# Reading a nanobody interface on an XRE family regulator

The starting design is a 119-residue nanobody (VHH) modelled against an XRE family transcriptional regulator from Catellatospora.

Target sequence: MPSRQMPHFAERYNRLVEAIRPGGVRQTDELVARAVEVSAQYIGMLRTGKRANPSHGLLRRIAAHFGVDVAYFLDPARAAAIDGELELLGALRDARVRRVAYRLTGLSPASLDLAAEVVERLRALEGLYDDQ

Starting nanobody: EVQLLESGGGLVQPGGSLRLSCAASGRTISNYDLAWFRQAPGKERELVSEISRDGGTYYADSVKGRFTISRDNSKNTLYLQMNSLKPEDTAVYYCNAELLTRGGVYEYWGQGTLVTVSS

Numbering runs sequentially along each chain, not by an antibody scheme. The nanobody's CDR3 loop lies across target E37, V38, S39 and Y42, while CDR1 and CDR2 meet the stretch from target S55 to R60. Below, residues belong to the nanobody unless labelled as the target's.

Nothing here is measured in a lab: both structures and outcomes are computed predictions. Each step is compared with the parent sequence, the best design so far.

## Step 1: A35R

Mutant A35R shows enhanced predicted binding and becomes the parent sequence. In CDR1, alanine only grazes target R4, and arginine only grazes target S55. Such faint contacts do not explain the gain.

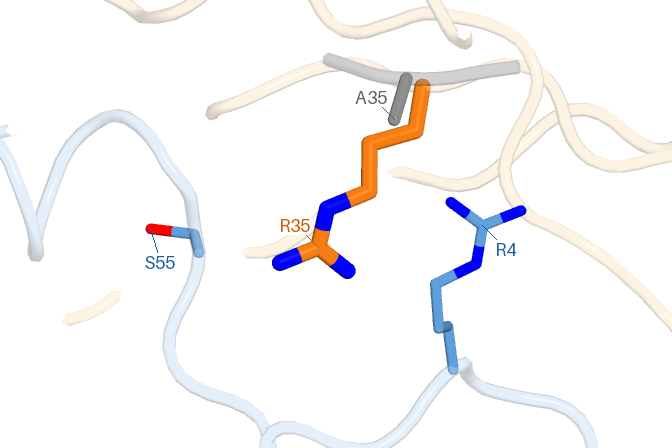
A35R, with the old side chain in gray, the new one in orange, and target R4 and S55 in blue. In every panel, a dashed line is a polar contact in that particular model; the text counts only contacts that most of the models share.

## Step 2: L100E and R102K

With the parent sequence as the baseline, L100E plus R102K sharply lowers predicted affinity, so neither is kept. In CDR3, L100 nestles against target V38, Y42 and L58. R102 forms a salt bridge with target E30, lies along target R34 and E37, and hydrogen-bonds to the target V38 backbone. The double mutant cannot be placed reliably, and this step alone cannot apportion the blame.

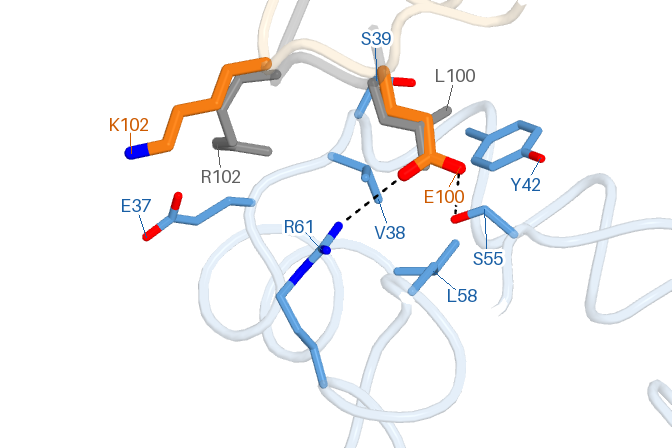
L100E and R102K beside target E37, V38, Y42 and L58.

## Step 3: L100E

L100E alone is predicted to give a much looser binder than the parent sequence, and is dropped. Leucine's hydrophobic contacts with target V38, Y42 and L58 give way to an uncertain pose. A plausible reading is that, in this sequence, nothing repays the cost of partly burying a charge.

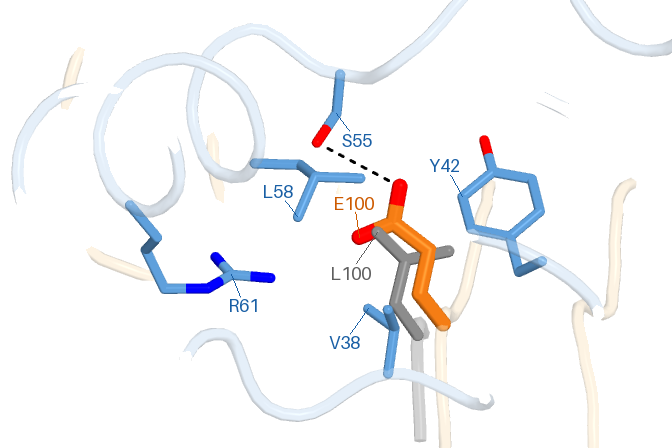
L100E among target V38, Y42, S55, L58 and R61.

## Step 4: Y58D

Y58D appears to impair modelled binding and is set aside. The CDR2 tyrosine rests against target H56, whereas the aspartate variant has no dependable placement. A short, charged side chain probably cannot replace the ring's broad surface.

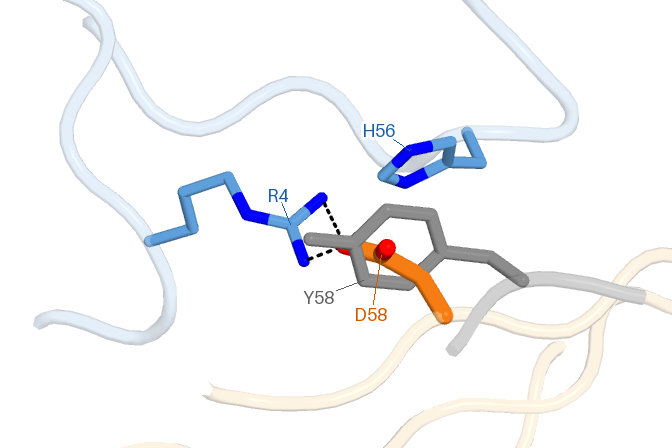
Y58D with target R4 and H56.

## Step 5: R102K

Note that R102K alone greatly weakens predicted affinity, so the parent sequence stands. Arginine engages both target E30 and the target V38 backbone; with lysine, no trustworthy pose emerges. Since the charge is unchanged, arginine's reach and its flat array of hydrogen-bond donors may be what matter.

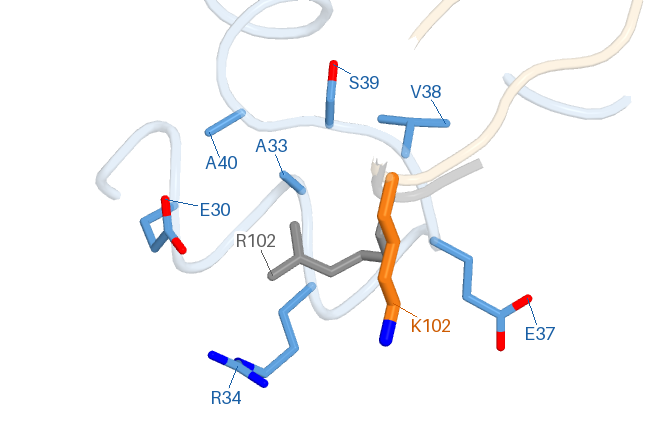
R102K near target E30, R34, E37 and V38.

## Step 6: E98L and R102K

The mutant combining E98L and R102K has enhanced predicted binding, and both swaps carry forward. In CDR3, E98 gives up a salt bridge with target R51, and the new leucine just brushes target S55. K102 retains only the contact with target E37.

Because R102K alone is harmful, the gain points to E98L. Lost contacts hardly explain it, but removing a charge may make this surface easier to strip of water.

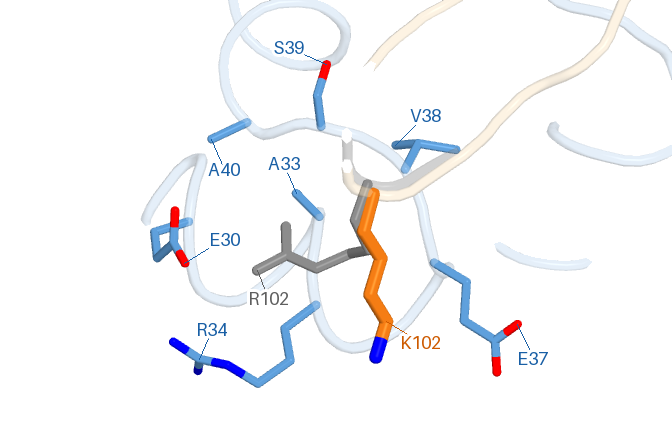
The R102K swap of this pair, near target E30, R34, E37 and V38.

## Step 7: K102R

Relative to the parent sequence, K102R raises computed affinity and is kept. Where lysine touches only target E37, arginine regains the target E30 salt bridge and V38 backbone bond, and also leans on target A33 and R34. These contacts seem to outweigh repulsion from target R34. The parent sequence now carries just A35R and E98L, which isolates E98L as a predicted gain over step 1.

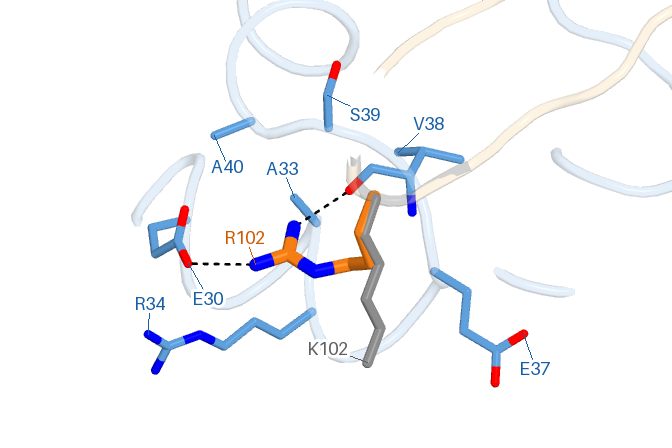
K102R with target E30, A33, R34, E37 and V38.

## Step 8: E50Y

The E50Y variant is expected to bind far more loosely and is discarded. In CDR2, E50 fits against target S55 and H56 and hydrogen-bonds to the backbone of target H56 and G57. Tyrosine leaves the pose unresolved. Carboxylates suit the exposed backbone NH groups at the start of a helix, a role that a bulky ring probably cannot fill.

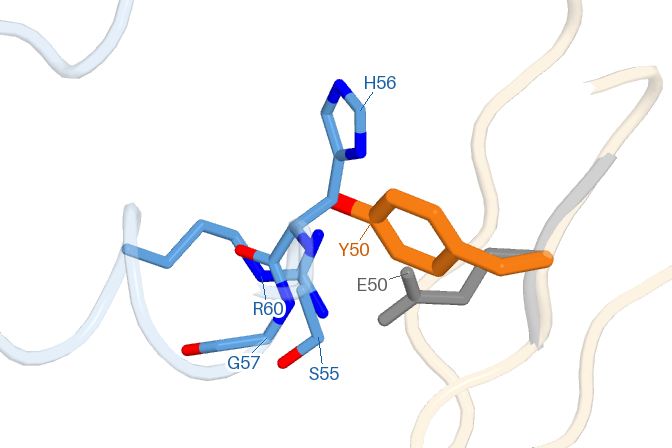
E50Y laid onto the parent sequence's pose, with target S55, H56, G57 and R60.

## Step 9: D33L and S52F

Together, D33L and S52F appear to impair modelled binding severely, and neither is retained. D33 in CDR1 hydrogen-bonds to target S55, and S52 in CDR2 to target R60 and the target G57 backbone. Neither hydrophobic replacement can make side-chain hydrogen bonds, and the variant lacks a reliable pose. Either swap, or both, could be responsible.

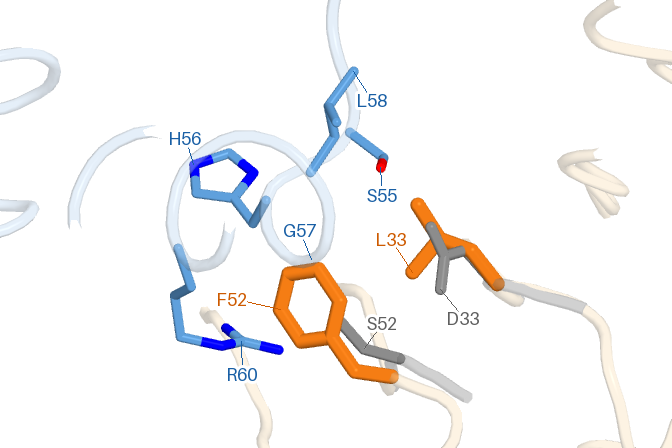
D33L and S52F laid onto the parent sequence's pose, near target S55, G57 and R60.

## Step 10: G104N

G104N weakens predicted affinity and is left behind. The CDR3 glycine skims target S39, while asparagine finds no lasting partner. Nearby, R102 loses its contacts with target E30, A33 and V38. Glycine may permit a loop shape that positions this arginine.

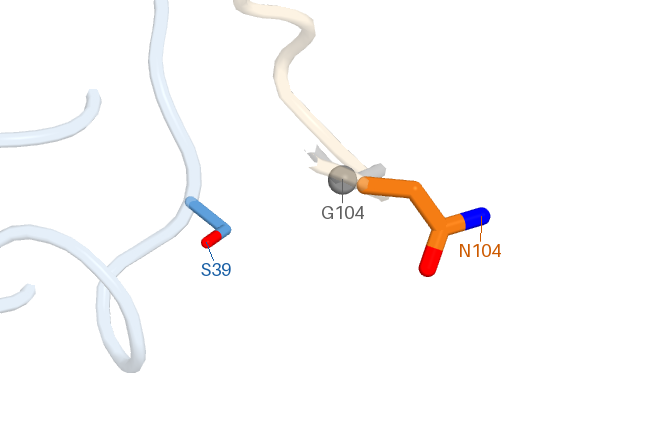
G104N beside target S39.

## Step 11: T101L

Mutant T101L shows diminished computed binding and is not kept. Both residues make the same backbone hydrogen bond from CDR3 to target S39. Elsewhere, R35 gains a bond to the target N53 backbone and E107 a salt bridge with target R51, but R102 loses target E30 and A33. Threonine may help by shaping the loop.

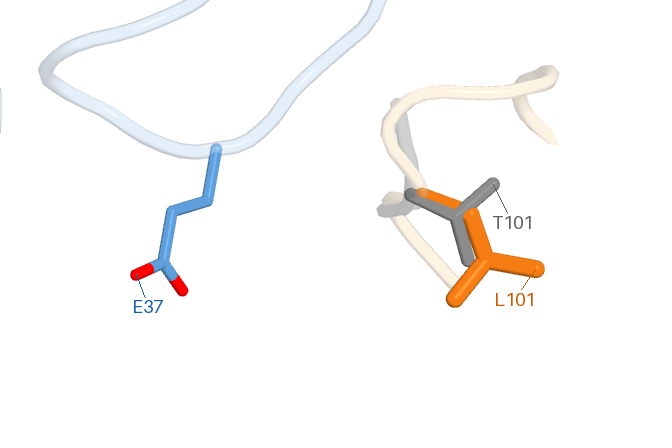
T101L beside target E37.

## Step 12: D54P

Against the parent sequence, D54P lowers predicted affinity steeply and is rejected. The CDR2 aspartate pairs with target R60, whereas proline holds no stable contact. S52 also loses its bond to target G57, and R102 its contact with target A33. Both the missing charge and proline's constrained backbone could contribute.

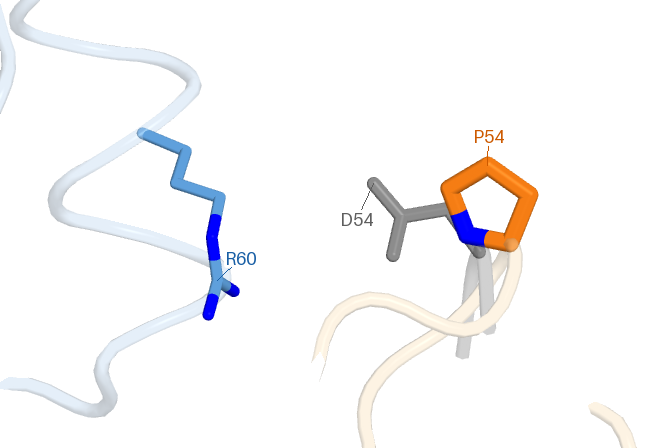
D54P beside target R60.

## Step 13: R35E and S52W

With R35E and S52W, the binder is predicted to be much looser, so the parent sequence stays. R35 lightly touches target N53 and S55, and S52 bonds to target G57 and R60; the variant has no convincing placement. Charge reversal or crowding could be at fault. Both bulky replacements of S52 fare badly, but neither is tested alone.

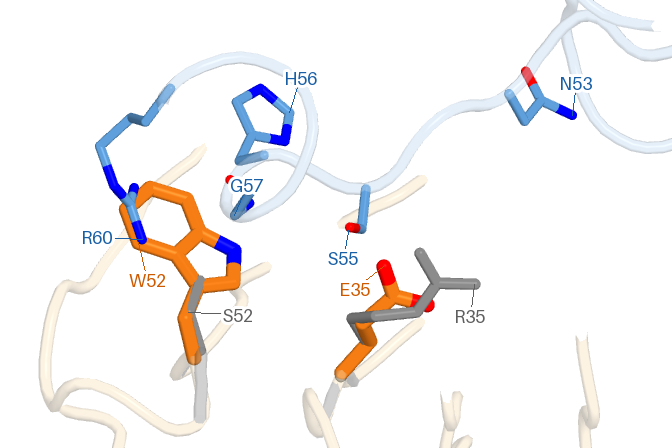
R35E and S52W laid onto the parent sequence's pose, near target N53, S55, G57 and R60.

## Step 14: Y58Q

Y58Q appears to impair modelled binding greatly and is dropped. Glutamine still sits against target H56, and E107 gains a salt bridge with target R51, yet distant R102 loses target E30, A33 and R34. The local contact does not explain so large a fall, though both swaps here suggest that tyrosine's ring matters.

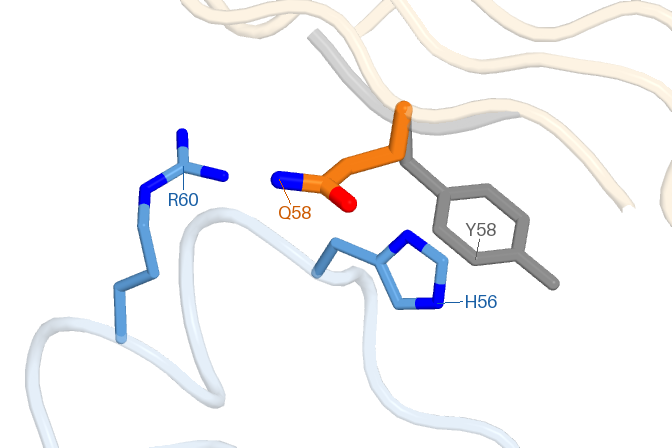
Y58Q with target H56 and R60.

## Step 15: L100E

Note that L100E, made on the current parent sequence, improves predicted affinity and is kept. Leucine lies against target V38, Y42 and L58. Glutamate stays against target Y42 and L58 and adds hydrogen bonds to target Y42 and S55, including the latter's backbone. R35 and framework F37 pick up target N53, and E50 gains a bond to target H56. Meanwhile, D33 loses its bond to target S55, and E50 and S52 lose theirs to target G57.

The only difference from the step 3 variant is E98L. Perhaps two nearby glutamates repel each other or cost too much to bury, so removing one lets the other settle.

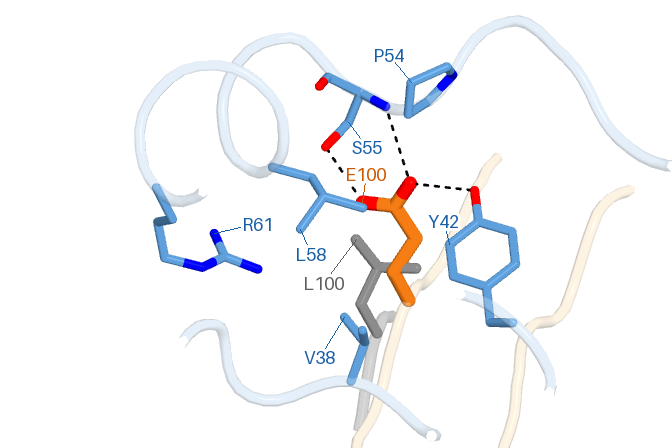
L100E among target V38, Y42, P54, S55 and L58.

## What this target wants

The best design carries A35R, E98L and L100E. It is predicted to be far better than the start, with a confidently modelled interface.

Final nanobody: EVQLLESGGGLVQPGGSLRLSCAASGRTISNYDLRWFRQAPGKERELVSEISRDGGTYYADSVKGRFTISRDNSKNTLYLQMNSLKPEDTAVYYCNALLETRGGVYEYWGQGTLVTVSS

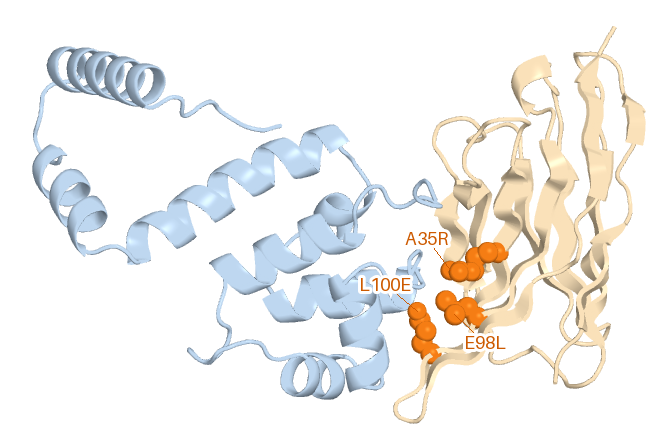
The final complex, with the target pale blue, the binder pale orange and the side chains changed from the start as orange spheres.

In CDR3, the predictions favor glutamate at 100, bonding to target Y42 and S55, provided that 98 is leucine rather than glutamate. They prefer arginine to lysine at 102, beside target E37, although its salt bridge with target E30 is absent from the final model. T101 and G104 are favored too, possibly for loop shape.

In the other loops, the predictions favor arginine at 35 near target N53, glutamate at 50 and tyrosine at 58 against target H56, and aspartate over proline at 54. They argue against glutamates at both 98 and 100, a bulky ring at 50, and losing the ring at 58. Leucine at 33, glutamate at 35 and large aromatics at 52 also look risky, though only on the evidence of paired swaps.